# Substitutions in a nanobody against a MarR-type protein

The target was an HTH marR-type domain-containing protein from Pseudooceanicola.

Target sequence: MFDFAATLPHWINRLSFQIRATAQAGFSEAGLDLAPEEWAVLMVLWGRGPQRMTDLAAVTLRDRTTVTRIVDRMVKKGLVLRRAPDEDRRVVAIAATEAADALRPRVLAVIEPLIAQAMAGIPPEAAATALSVLRQISANLEPPSPSG

Starting nanobody, numbered sequentially rather than by an antibody scheme: QVQLVESGGGSVQAGGSLRLSCAASGYTDGLADMGWFRQAPGKEREGVAALTVGSGYPYYADSVKGRFTVSLDNAKNTVYLQMNSLKPEDTALYYCAATEVYYFFTLRPELFQYWGQGTQVTVSA

Co-folded model of the target and the binder:
Amino acid sequence: MFDFAATLPHWINRLSFQIRATAQAGFSEAGLDLAPEEWAVLMVLWGRGPQRMTDLAAVTLRDRTTVTRIVDRMVKKGLVLRRAPDEDRRVVAIAATEAADALRPRVLAVIEPLIAQAMAGIPPEAAATALSVLRQISANLEPPSPSG
Amino acid sequence: QVQLVESGGGSVQAGGSLRLSCAASGYTDGLADMGWFRQAPGKEREGVAALTVGSGYPYYADSVKGRFTVSLDNAKNTVYLQMNSLKPEDTALYYCAATEVYYFFTLRPELFQYWGQGTQVTVSA
Repeated sequence: MFDFAATLPHWINRLSFQIRATAQAGFSEAGLDLAPEEWAVLMVLWGRGPQRMTDLAAVTLRDRTTVTRIVDRMVKKGLVLRRAPDEDRRVVAIAATEAADALRPRVLAVIEPLIAQAMAGIPPEAAATALSVLRQISANLEPPSPSG
Repeated sequence: QVQLVESGGGSVQAGGSLRLSCAASGYTDGLADMGWFRQAPGKEREGVAALTVGSGYPYYADSVKGRFTVSLDNAKNTVYLQMNSLKPEDTALYYCAATEVYYFFTLRPELFQYWGQGTQVTVSA
């Protein structure tokens, strides 16, 4: 008898939905108008600084058209802006605005307790092992590189 | 295996400054966050300041905002804590800590994997 609860793909898929729903409920309760893809982009920008569109697509595993649509909506909401770095005016980077940075404490006040709740009772070493396993699974699923 | 070694502690008068250093060695390429925690006698360990290794974006406990600055020298794998306008309430054993898992700007000690042995900071009235 095959037990789906004993498989990693089952739990990965289940957690994907739980994380989105939990974060969305938290933002709604706090009065923050942020969709899951929008706060994910902000977390990347706050963690890494300004990003090119290709780098955002790579981190989020979304196609360029989808990332462009998310960024356009966030520009209209005043959360991000496009700018050309001084070094190369042809390269467009996405950066968080001062208005988005002002929201950061409120976003973190929602996210930080949810992370604490989700990680309760899990030793940090176990969390690091889980991250390593998930990264390896992701790497194994990458298509082979074409010869150059 | 990450090893963390703190230095720079000592005694100062209220209003003074100290700079703490924490050198990281071993498998440091996987670190996501590094920061500082403290424990005063009879109190629980609390977060002080931390940063994300990639961007260097810092985050602080409310009690130290505007007085303390955390920074990172990536080339030396060393995180610093500049402590200005010190108060007697800042007296504590200060610990460096690090974790490989990105927790989105948390100062919760239970989420950090690696810990130094601590360096004492004493602030006289």

All structures and binding changes described here were predicted by computation, not observed in experiments.

## 1. E110Q

Consider E110Q in CDR3, which improved predicted binding over the starting nanobody. Both the glutamate and the glutamine only grazed target P124, so the contacts did not explain the gain. The substitution removed a negative charge with little change in size, which may have suited a target surface carrying glutamates of its own. This design became the parent, the sequence on which further substitutions were made and against which they were judged.

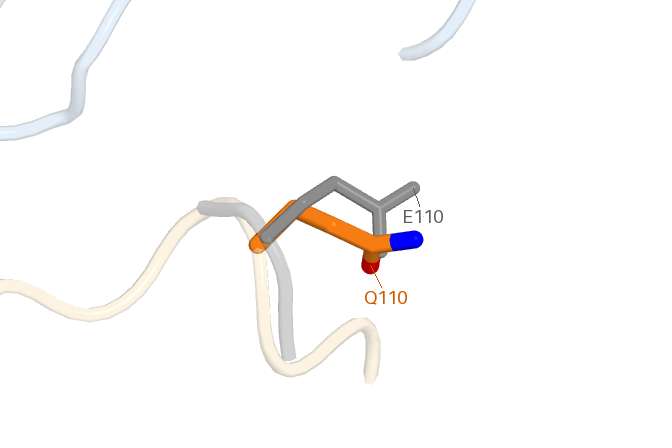
E110Q, with the old side chain in gray and the new one in orange; target residues, blue in the close-ups, are too distant to appear here. Throughout, dashed lines are the polar contacts of just the one model drawn; the description keeps to bonds found in a majority of the models.

## 2. Y102E and T106L

The model said that Y102E and T106L, both in CDR3, greatly weakened the interface. In the parent, Y102 brushed target G47 and T106 formed a hydrogen bond with target E112. The new design could not be placed reliably on the target. Leucine has no hydroxyl for that bond, and glutamate replaced a ring with a charge, but either substitution could have caused the loss. Neither was kept.

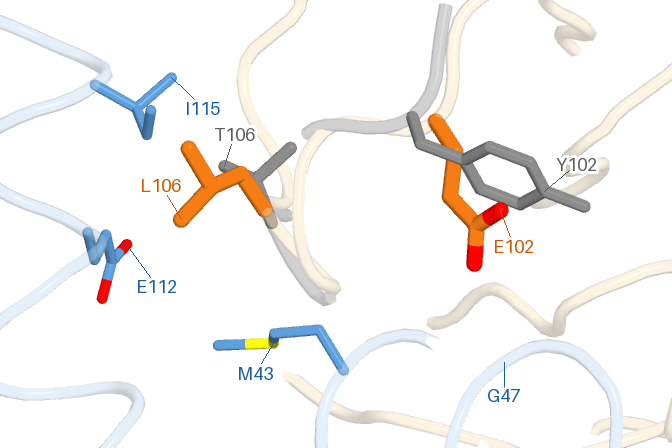
Y102E and T106L, shown with target M43, G47, E112 and I115.

## 3. Y103P

With Y103P introduced in CDR3, the predicted affinity fell. The tyrosine had rested against target I115 and M119, whereas proline made no lasting contact. Binder V101 also lost its packing against target A127 and A128, and binder T106 lost its hydrogen bond to target E112.

New contacts, from binder E100 to target R135 and from binder Y102 to target R48, did not make up the difference. Proline probably both uncovered a hydrophobic patch and altered the loop's path. The parent kept Y103.

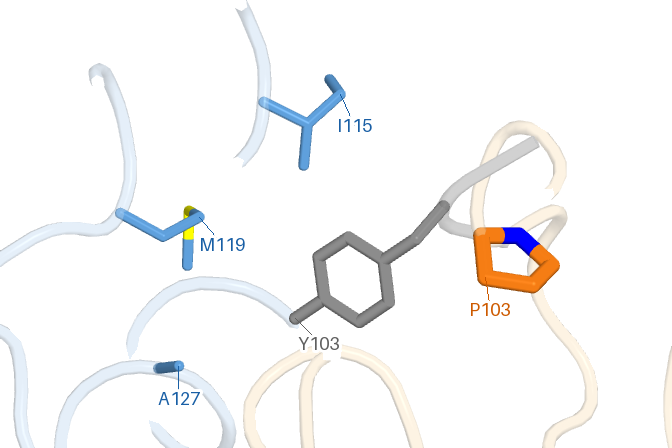
Y103P beside target I115, M119 and A127.

## 4. G54E and Y57M

Following G54E and Y57M in CDR2, the nanobody was expected to bind more tightly than the parent. G54 had made no persistent contact, while the new glutamate reached target R48 and formed a salt bridge. Y57 had packed against target R104, while methionine only skimmed target W46, G47 and R104.

The new charge pair was a plausible source of the gain, although neither substitution was tested alone. Both were carried forward, joining E110Q in the new parent.

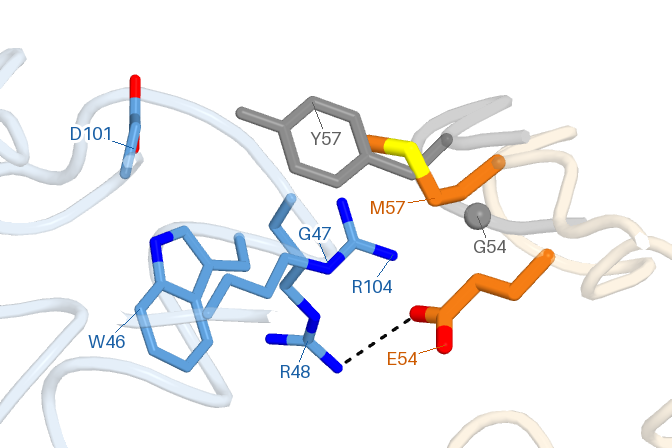
G54E and Y57M with target W46, G47, R48, D101 and R104.

## 5. Y103I

As a result of Y103I, predicted affinity was lost. Isoleucine made only a glancing contact with target I115, where tyrosine had covered both I115 and M119. CDR2 picked up contacts, but in CDR3, V101 left target A127, T106 lost its hydrogen bond to target E112, and R108 stopped packing against that same glutamate. Hydrophobicity alone was apparently not enough at this position, and the substitution was dropped.

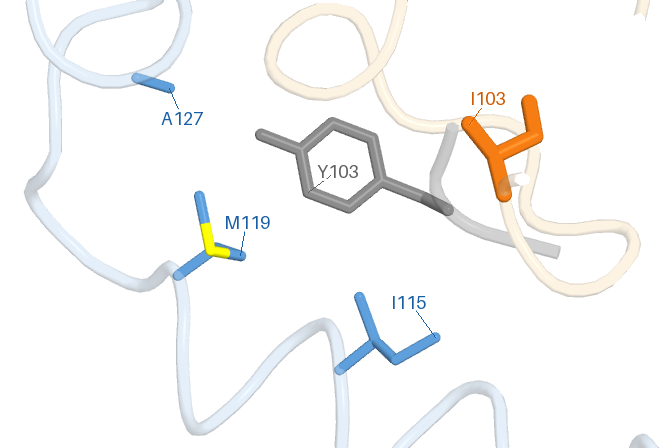
Y103I near target I115, M119 and A127.

## 6. Y103H

With Y103H, the modelled nanobody gripped the target about as well as the parent. Histidine retained the packing against target M119, though not against I115, and neighbouring binder F104 gained a contact with target I111. Set beside proline and isoleucine, this suggested that a flat aromatic ring reaching M119 mattered more than the tyrosine hydroxyl. The parent stayed unchanged.

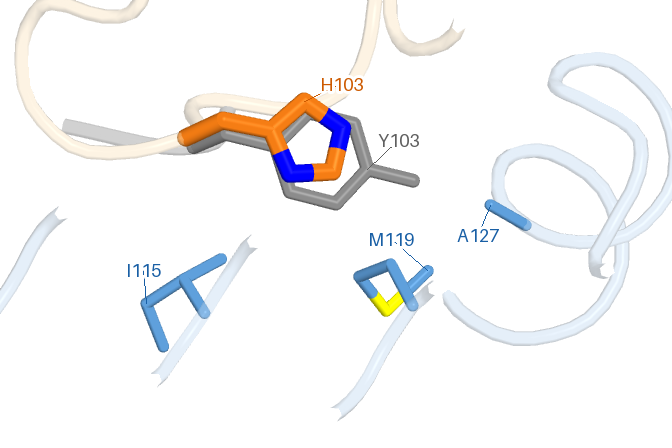
Y103H alongside target I115, M119 and A127.

## 7. F112G

Consider F112G in CDR3, which made predicted binding far worse. Binder F112 had only fleeting contact with target P124, yet the glycine design had no dependable bound arrangement. Direct contacts did not account for so large an effect. The phenylalanine may have supported CDR3 from within the nanobody, a role that flexible glycine could not fill. F112 was retained.

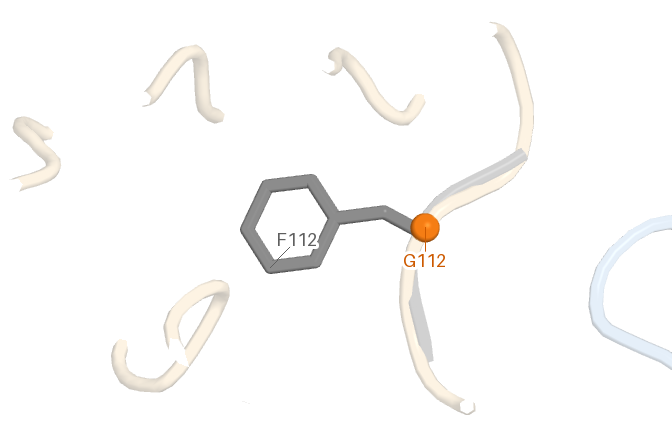
F112G laid onto the parent's pose, with no target residue near enough to draw.

## 8. Y103L

According to the model, Y103L severely weakened the interface. The parent's tyrosine lay against target I115 and M119, but with leucine no credible complex emerged. Leucine is hydrophobic yet branched and nonplanar, so the result fitted a preference for a ring here. Why it fared worse than isoleucine remained unclear. The design was set aside.

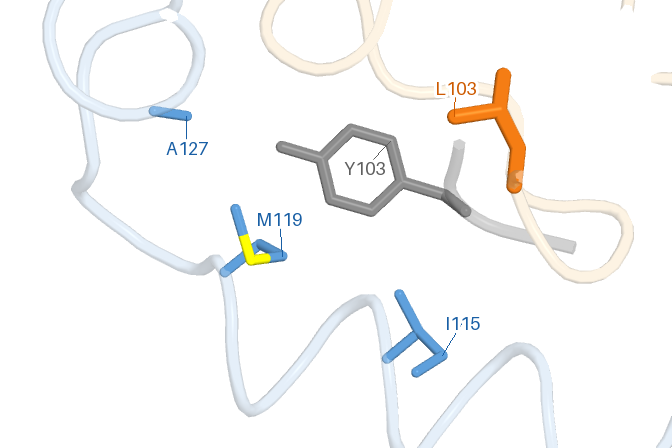
Y103L with target I115, M119 and A127.

## 9. E54T and L111V

With E54T in CDR2 and L111V in CDR3 introduced, the computed affinity fell sharply. In the parent, E54 formed a salt bridge with target R48 and L111 leaned on target M119. The new design's position on the target was uncertain. Threonine lacks the charge for that bridge and valine has less reach than leucine, but their effects could not be separated. Both were discarded.

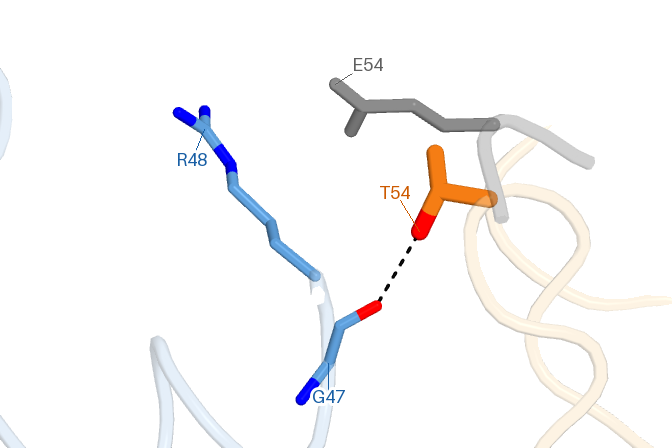
E54T beside target G47 and R48.

## 10. P58W and Q113Y

Following P58W in CDR2 and Q113Y in CDR3, the nanobody was predicted to bind far less tightly. P58 had lightly touched target R104, and Q113 had sat against target P124. No reliable binding mode was found with the substitutions. Either bulky ring might have crowded the interface, or losing proline might have loosened CDR2. The parent was retained.

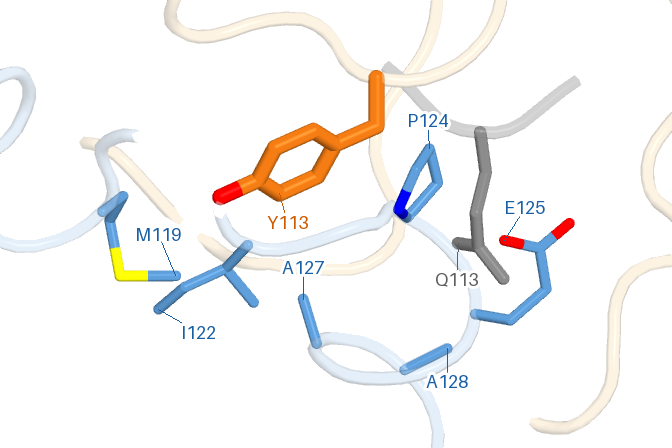
Q113Y with target M119, I122, P124, E125, A127 and A128.

## 11. Q113E

As a result of Q113E, predicted affinity was essentially neither gained nor lost. Glutamate rested against target P124 just as glutamine had. The two side chains are nearly the same shape, so this contact seemed to tolerate a charge when the fit was preserved. The substitution was not carried forward.

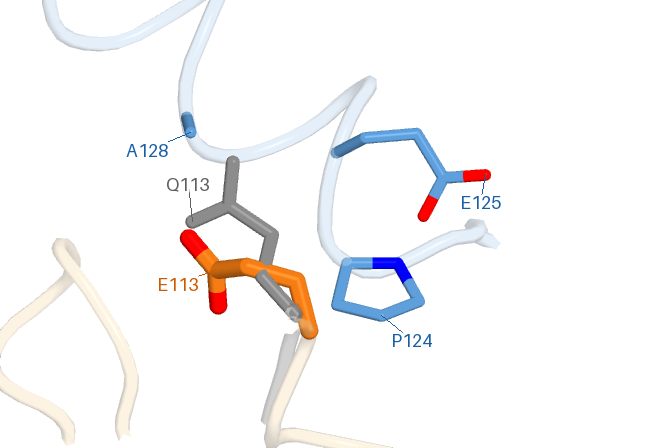
Q113E near target P124, E125 and A128.

## 12. Y103I and F104W

With Y103I and F104W in CDR3, the nanobody had a poorer predicted grip on the target. Isoleucine did not sustain the tyrosine's contacts with target I115 and M119. Tryptophan kept the phenylalanine's packing against target M43 and I115 and added I111, while binder V101 and T106 lost contacts.

Y103I had already been unfavorable alone, so the result did not show that tryptophan was harmful, only that it failed to rescue the design. Neither substitution was kept.

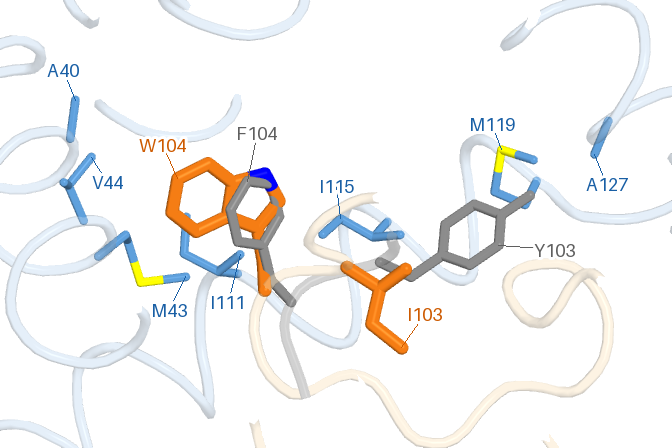
Y103I and F104W among target residues including M43, I111, I115 and M119.

## 13. F112V

Consider F112V, which greatly worsened computed binding. As with glycine, replacing a phenylalanine that scarcely reached target P124 left no trustworthy placement of the nanobody. A smaller hydrophobic side chain was therefore insufficient, supporting the inference that the large ring helped hold CDR3 in shape. The parent kept F112.

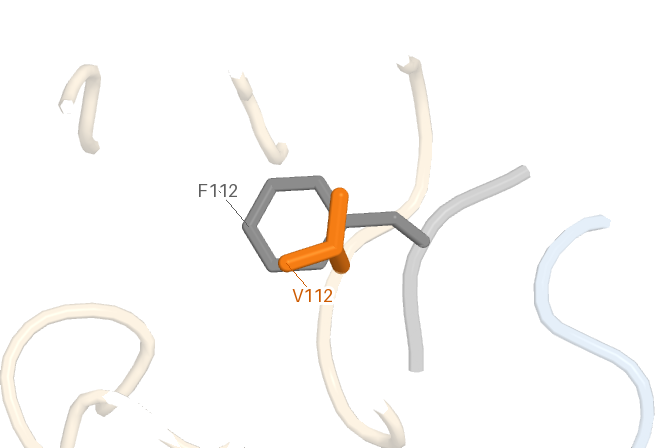
F112V, with no target residue close enough to be shown.

## 14. F104V

The model indicated that F104V weakened the interface. Valine still met target M43 and I115 and even added I111, so the contact partners alone did not explain the loss. A small side chain can touch the walls of a hydrophobic site while burying less surface than a ring, which may have happened here. F104 stayed.

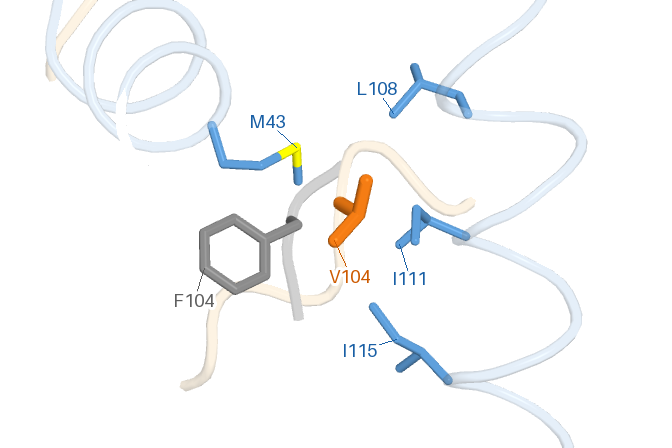
F104V with target M43, L108, I111 and I115.

## 15. T106S

With T106S introduced in CDR3, the predicted affinity held steady. Serine preserved the hydrogen bond to target E112 and also packed against it. Both side chains carry a hydroxyl, so threonine's extra methyl group appeared dispensable. With no clear gain, the parent kept T106.

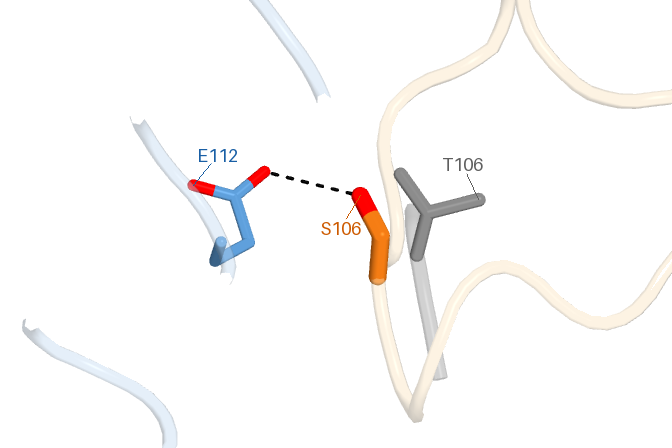
T106S next to target E112.

## 16. R108G

Following R108G in CDR3, the nanobody was expected to bind less tightly. Arginine had formed a salt bridge with target E112 and lain against both E112 and A116, whereas glycine made no stable contact. Binder T106 also lost its hydrogen bond to that glutamate. The arginine probably supplied both charge pairing and packing, and may have helped position T106. The substitution was dropped.

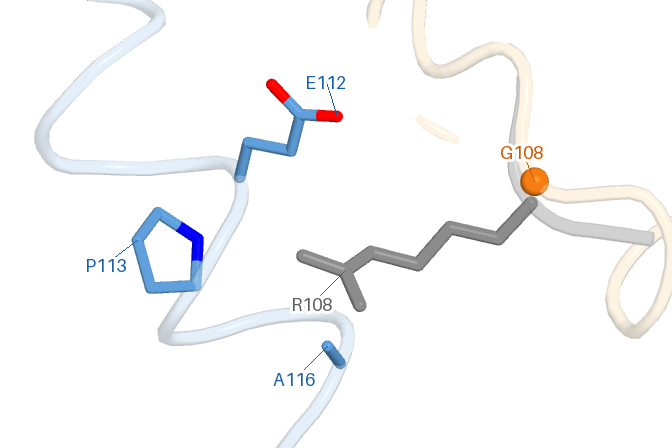
R108G with target E112, P113 and A116.

## 17. E100F

As a result of E100F in CDR3, affinity was lost in the model. Glutamate had packed against target A128, while phenylalanine merely brushed target L131. Further along the loop, V101 lost contact with target A127, and the T106 hydrogen bond and R108 packing at target E112 both disappeared. The ring may have shifted the loop without finding a useful site of its own. E100 was retained.

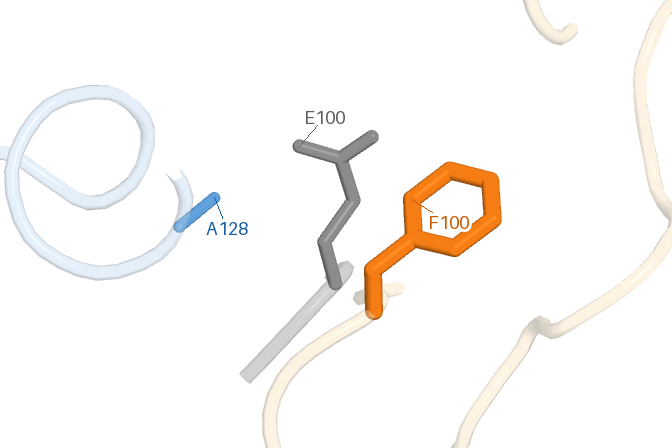
E100F beside target A128.

## 18. F105E

With F105E in CDR3, the nanobody was predicted to grip the target far better. Phenylalanine had packed against target L108. Glutamate kept that contact and added a salt bridge with target R104, while binder F104 gained packing against target W39, L108 and I111.

The gain came despite the loss of binder E54's salt bridge to target R48, a hydrogen bond from binder S55 to the backbone of target G47, and binder L111's contact with target M119. Glutamate probably suited a site where a leucine lies beside an arginine, offering carbon atoms to one and charge to the other, and it may have helped seat F104 more fully. The substitution was kept.

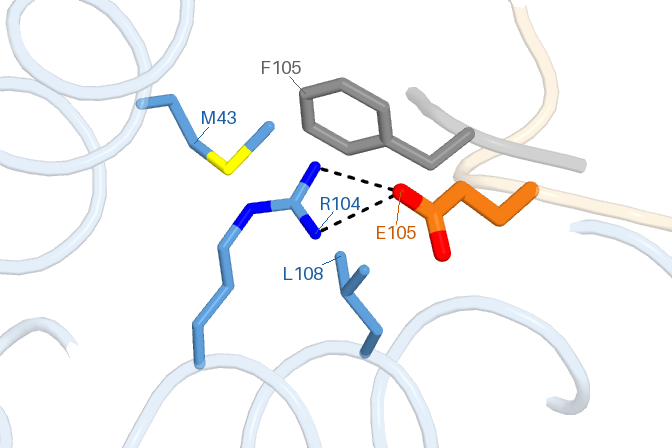
F105E with target M43, R104 and L108.

## The resulting nanobody

The best design overall was design 18, which carried G54E, Y57M, F105E and E110Q. Its predicted binding was far better than that of the starting nanobody, and its interface was modelled with confidence.

Final sequence: QVQLVESGGGSVQAGGSLRLSCAASGYTDGLADMGWFRQAPGKEREGVAALTVESGMPYYADSVKGRFTVSLDNAKNTVYLQMNSLKPEDTALYYCAATEVYYFETLRPQLFQYWGQGTQVTVSA

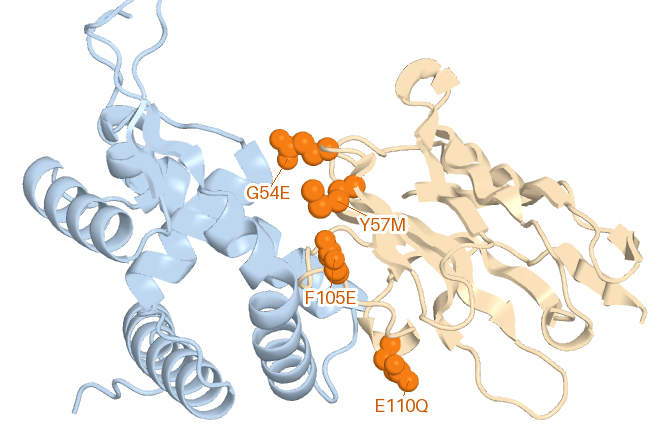
The whole final complex, with the target in pale blue, the nanobody in pale orange and the side chains that differ from the start as orange spheres.

## What the predictions favored for this target

CDR3 carried the final interface, lying against the target's helices. The predictions favored a large hydrophobic side chain at binder position 104, where phenylalanine contacted target W39, M43, L108, I111, E112 and I115. At binder position 103 they favored an aromatic ring against target M119, with tyrosine and histidine about equal.

Around these rings, they favored complementary polar groups: glutamate at binder position 105 for target R104, and arginine at 108 with threonine or serine at 106 for target E112. Binder E100, V101, L111 and Q113 extended the packing across target A116, P124, A127, A128 and L131. Glutamine was preferred to glutamate at binder position 110, while either served at 113. G54E and Y57M helped as a pair, although the salt bridge they brought was absent from the final complex.

The predictions argued against proline or branched aliphatic residues at binder position 103, shrinking F104, removing the R108 side chain and placing phenylalanine at 100. They also strongly favored keeping binder F112, even though it hardly touched the target.